Biochemist: The site on this target, a Mu transposase domain-containing protein from Bacilli, mixes aromatic and aliphatic side chains with charged ones. How does a 69-residue minibinder cover the greasy parts without stranding the charges?

Target: MRGVYDYGVTTKQTVDKYSFVHVWGNSYSVPDYLVGQKVTVKRYLNELETVGSSQVIATHPIQKGEKQYSVDIRHYLTTFLRKTKSLEHSLVLKKTPNLRRCFLQYYQKIPRRFLQFVEQHLGDYIDQLIIQLEEEAIKDQKVFKAPPVRAVNEARNQLQEYNVIHRVRKVTNK

Starting binder: DSDEEFRALFREVLRRLEERAAARGQPGQGRRHAYKNHIQLVKAYDRKESGEMSEEEFDRFIDAIIAAN

Structural biologist: It offers two helices, which meet a largely helical surface. All structures and outcomes here are computed, and none has experimental support.

Biochemist: What's the verdict on R7H, in the binder's first helix?

Structural biologist: Unfavourable, with much weaker predicted binding. R7 lies against target Y33 and V35, and with histidine no reliable pose emerges. The shorter ring may lack arginine's reach.

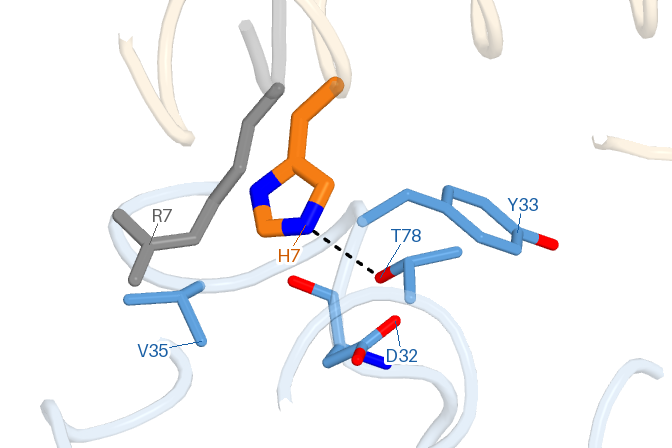
R7H near target D32, Y33, V35 and T78, with the old side chain gray, the new one orange and target residues blue. Only one of the repeated predictions is pictured each time, with dashes for its possible hydrogen bonds; the discussion ignores those that don't recur across predictions.

Biochemist: Which way does Y45F, in the second helix, move binding?

Structural biologist: Upward, as modelled. Y45 has no steady partner, whereas F45 rests against target R82, and binder S2 gains a backbone hydrogen bond to that arginine. Dropping the hydroxyl may let the ring settle there more easily. This becomes the working design.

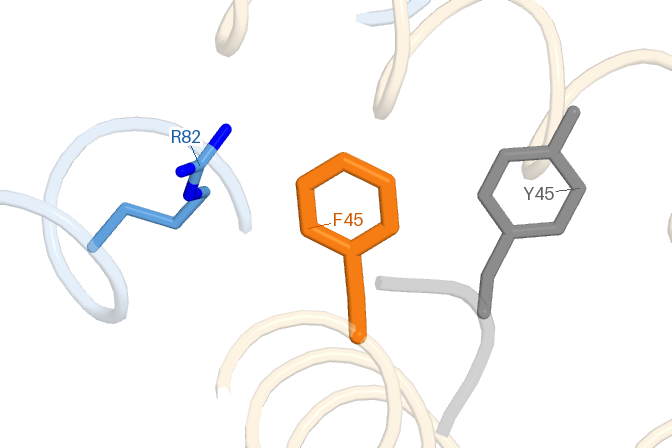
Y45F beside target R82, with the old binder laid onto the new pose.

Biochemist: Does R31I outperform the working design?

Structural biologist: No, it is predicted to fall far short. R31, in the second helix, reaches target I57. Isoleucine touches Y33 instead, and binder Y35 loses target L122. A short, branched chain probably cannot span the same distance.

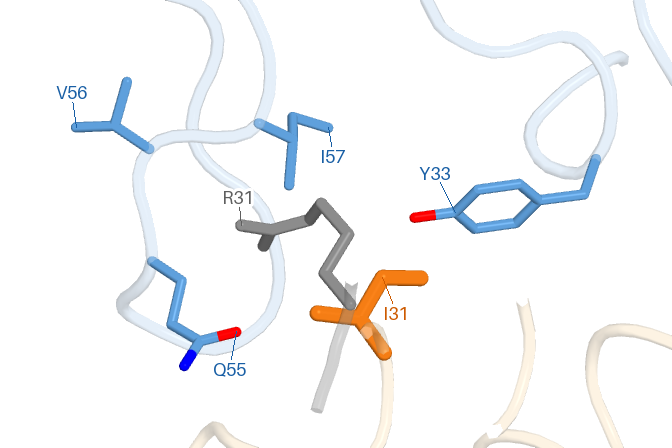
R31I with target Y33, Q55, V56 and I57.

Biochemist: What's the verdict on H38A?

Structural biologist: Strongly unfavourable in the prediction. H38, in the second helix, covers target L77, T78 and L81, and the alanine variant has no convincing placement. With these neighbours unchanged, a methyl may leave too much of that patch bare.

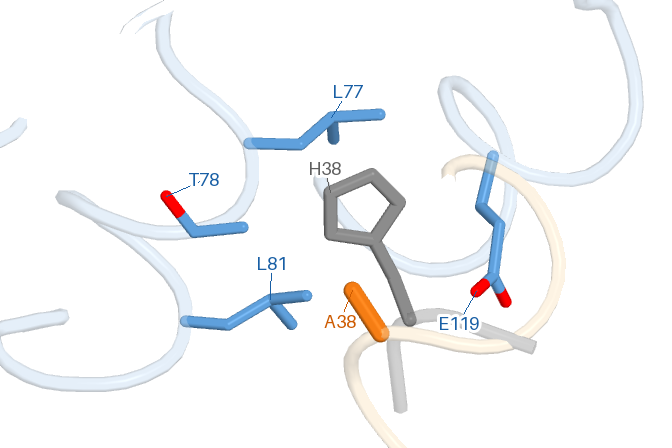
H38A overlaid on the earlier pose, near target L77, T78, L81 and E119.

Biochemist: Where do R31E, H38L and D46E together take binding?

Structural biologist: Sharply downward, by prediction, with no dependable pose. The step disturbs the contact with target I57, the cover over L77, T78 and L81, and binder D46's salt bridge to R82. No single replacement can be blamed.

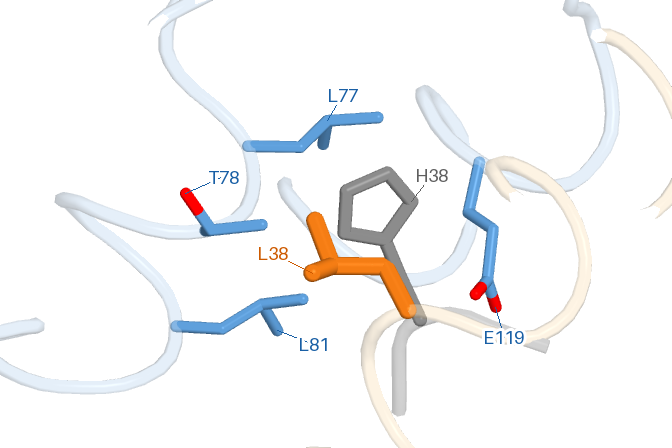
H38L overlaid on the earlier pose, near target L77, T78, L81 and E119.

Biochemist: Does S2Y beat the working design?

Structural biologist: No, predicted binding is far weaker, and the pose becomes uncertain. S2, at the start of the first helix, hydrogen-bonds to target R82 through both backbone and side chain. Tyrosine's hydroxyl sits much farther out, which may rule out that geometry.

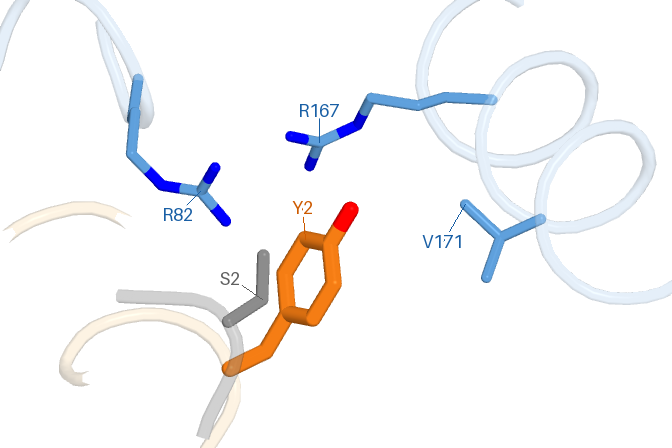
S2Y with target R82, R167 and V171.

Biochemist: And the verdict on R11M?

Structural biologist: Unfavourable, with a large predicted loss and no settled pose. R11, in the first helix, lies against target Y33 and Q37 and hydrogen-bonds to the Y33 backbone. Methionine offers a flexible chain but no side-chain donor, suggesting that bond matters.

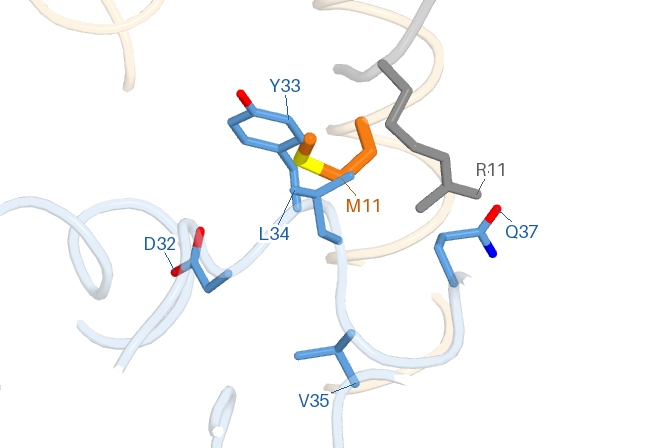
R11M overlaid on the earlier pose, near target D32, Y33, V35 and Q37.

Biochemist: In what direction do H38A, I39M and D46E move binding?

Structural biologist: Upward in the model, so all three enter the working design. The contacts don't explain it. A38 only grazes target T78, L81 and E119. M39 brushes L81, R112, Q116 and E119, where I39 sat firmly against all but R112. E46 barely reaches R82, losing the salt bridge, and S2's backbone bond goes too. Since H38A alone fares badly, its effect evidently depends on the accompanying replacements.

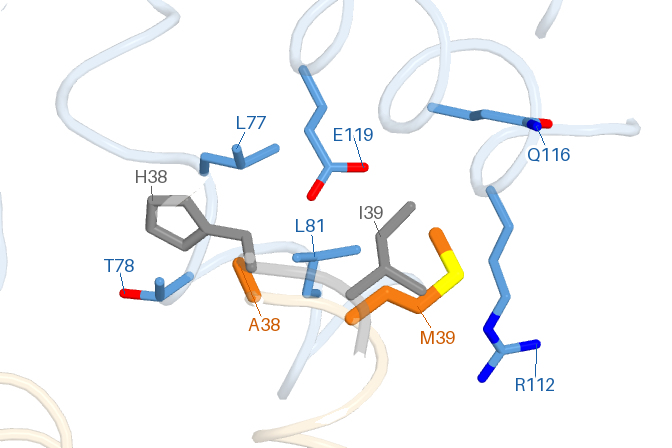
I39M and H38A with target L77, T78, L81, R112, Q116 and E119.

Biochemist: Is D3Q an improvement on that?

Structural biologist: No, it is predicted to underperform. D3, in the first helix, forms salt bridges with target R82 and K83, while neutral glutamine only skims them and T79. Binder E49 gains a bridge to R82 and A38 a backbone bond to E119, but these apparently don't compensate.

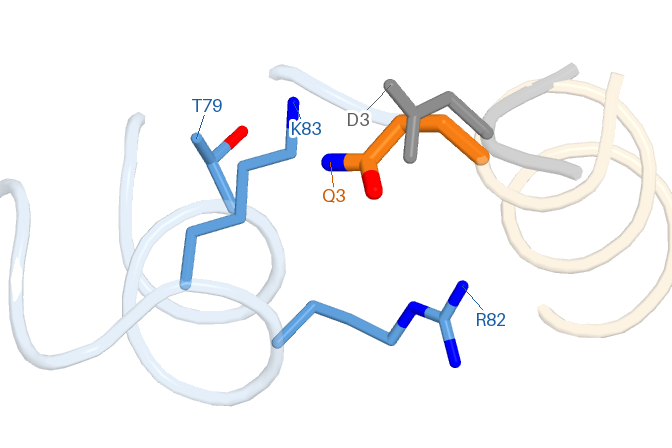
D3Q with target T79, R82 and K83.

Biochemist: What's the verdict on F6I, F10L and R32L together?

Structural biologist: Very unfavourable for predicted binding, with no credible pose. In the first helix, F6 covers target T78 and R82, and F10 covers Y33 and T78, while binder R32 hardly touches G123. Losing two broad rings is a plausible cause, though the effects aren't separated.

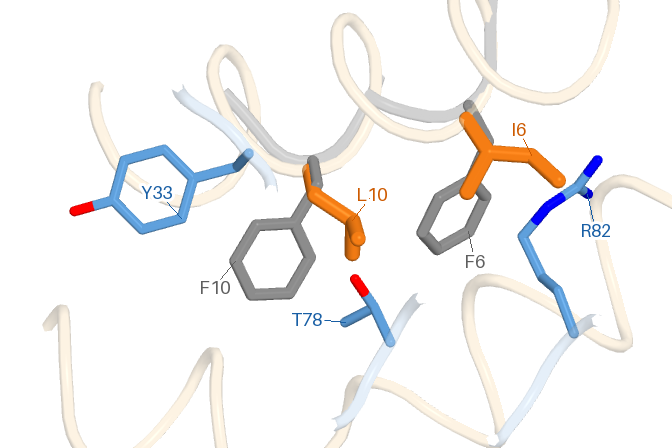
F10L and F6I overlaid on the earlier pose, near target Y33, T78 and R82.

Biochemist: Which way does F6I go alone?

Structural biologist: Steeply downward in the prediction. Isoleucine keeps target R82 but loses T78, and the binder shifts. Binder R7 now meets target D32, and E46 and E49 form salt bridges with R82, yet these seem a poor substitute for a ring spanning both residues.

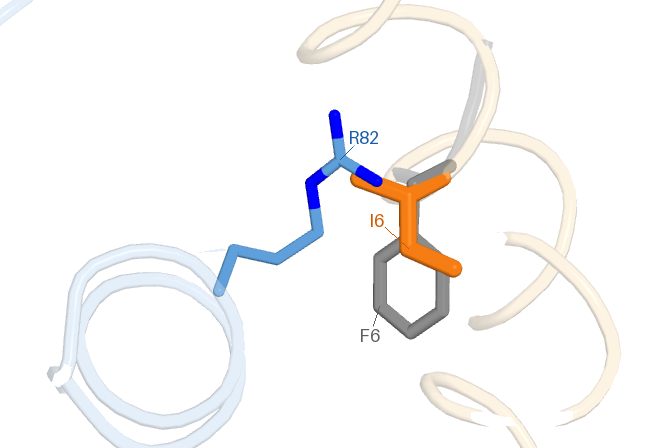
F6I beside target R82, with the old binder laid onto the new pose.

Biochemist: Do E18L, Y35N and E46G together outperform the working design?

Structural biologist: No, they are predicted to do far worse, leaving the placement unresolved. Binder E18 and E46 only brush target Q55 and R82, respectively, but Y35 lies against Y33, L77 and L122. Losing that ring is my suspect, although glycine could also loosen the second helix.

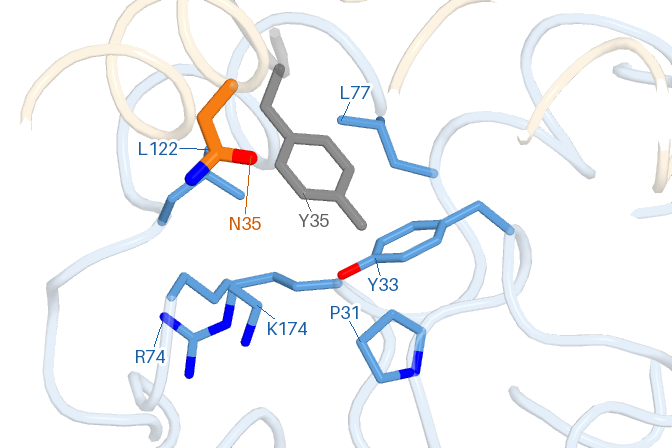
Y35N overlaid on the earlier pose, near target P31, Y33, L77 and L122.

Biochemist: What's the verdict on E18M, F45Y and E46D?

Structural biologist: Unfavourable, with a large computed drop and no trustworthy pose. Two replacements restore starting residues, undoing the F45 that rests on target R82 and shortening the acid nearby. The third removes a charge near Q55. Their shares are unknown.

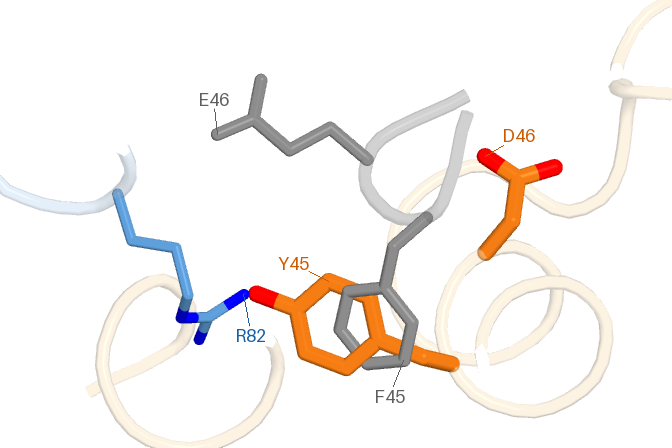
F45Y and E46D overlaid on the earlier pose, beside target R82.

Biochemist: In what direction does L14A move binding?

Structural biologist: Upward, as predicted, and it joins the working design. L14, in the first helix, touches target Y33, whereas alanine has no steady contact. However, binder R31 gains Y33, and Y35 gains target P31 and a hydrogen bond to the D32 backbone. The smaller residue may let the second helix settle closer.

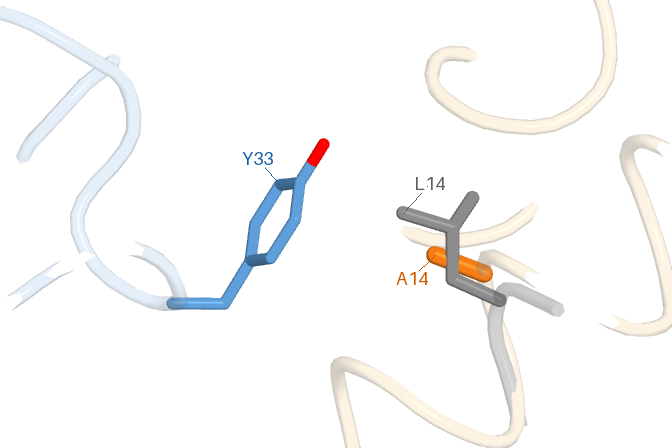
L14A beside target Y33.

Biochemist: Does combining F6N, R31I and M39L do better still?

Structural biologist: No, the modelled result is far worse. N6 retains target R82 but loses T78. I31 keeps only Y33, giving up P31, I57 and a hydrogen bond to the V56 backbone. L39 preserves methionine's contacts, and E46 gains a salt bridge to R82. Earlier single replacements point toward positions 6 and 31, without clearing M39L.

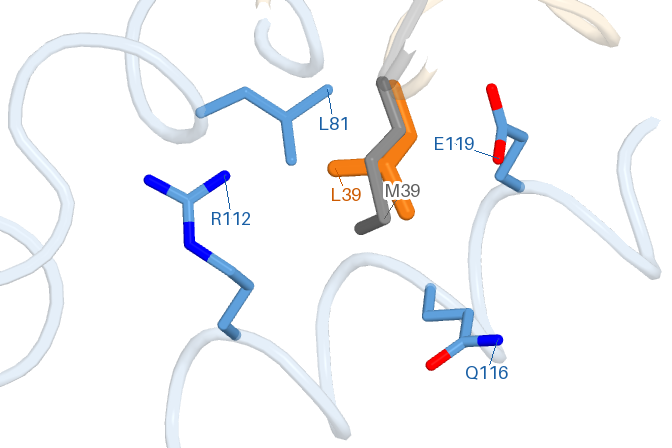
M39L with target L81, R112, Q116 and E119.

Biochemist: What's the verdict on R7Y?

Structural biologist: Unfavourable, with weaker predicted binding. Tyrosine keeps arginine's contacts with target Y33 and V35, adds D32 and hydrogen-bonds to T79, so contacts don't explain the loss. As with histidine, arginine's charge or flexibility may be missed.

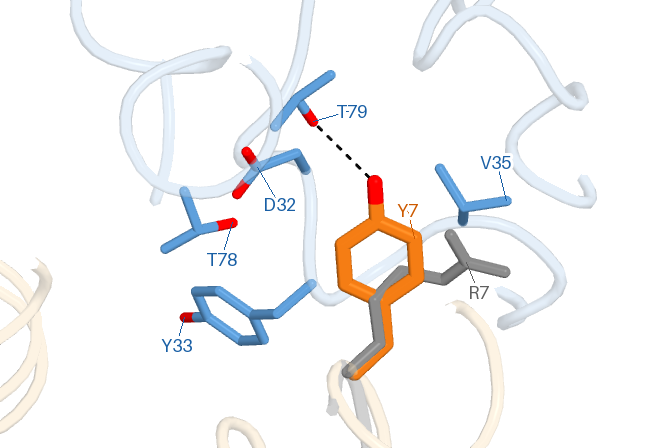
R7Y with target D32, Y33, V35, T78 and T79.

Biochemist: Which design is best overall?

Structural biologist: The one carrying L14A, H38A, I39M, D46E and Y45F. It is predicted to bind far better than the start, with a confidently modelled interface.

Final binder: DSDEEFRALFREVARRLEERAAARGQPGQGRRHAYKNAMQLVKAFERKESGEMSEEEFDRFIDAIIAAN

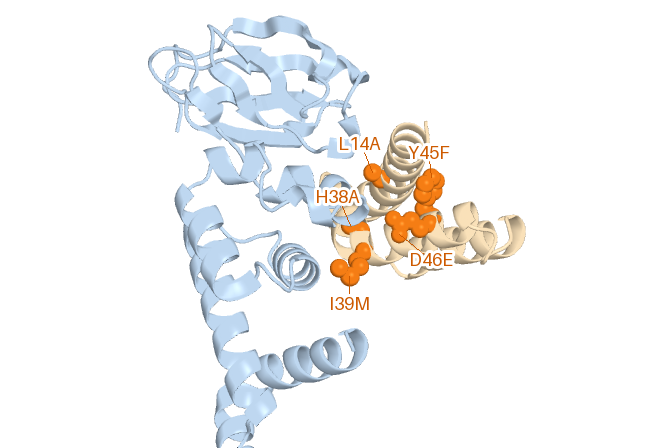
The final complex, with the target pale blue, the binder pale orange and side chains that differ from the start as orange spheres.

Biochemist: So what does this target want from a binder?

Structural biologist: The predictions favor support around two target residues, Y33 and R82. Around Y33, they favor long arginines at binder positions 7, 11 and 31, the last two donating hydrogen bonds to target backbone, and a small alanine at 14. F10 and Y35 add aromatic cover, though neither is tested alone.

Around R82, they favor a small polar serine at binder position 2, an acid at 3 that also meets K83, and phenylalanines at 6 and 45, with F6 extending over T78. Near target L77, L81 and E119, binder A38 and M39 are supported only as a set with E46.

They argue against replacing those arginines, shrinking F6, neutralizing D3, putting a bulky ring at 2 or trimming H38 by itself. An added contact is not automatically a gain, and removing one can help when its neighbours then fit better.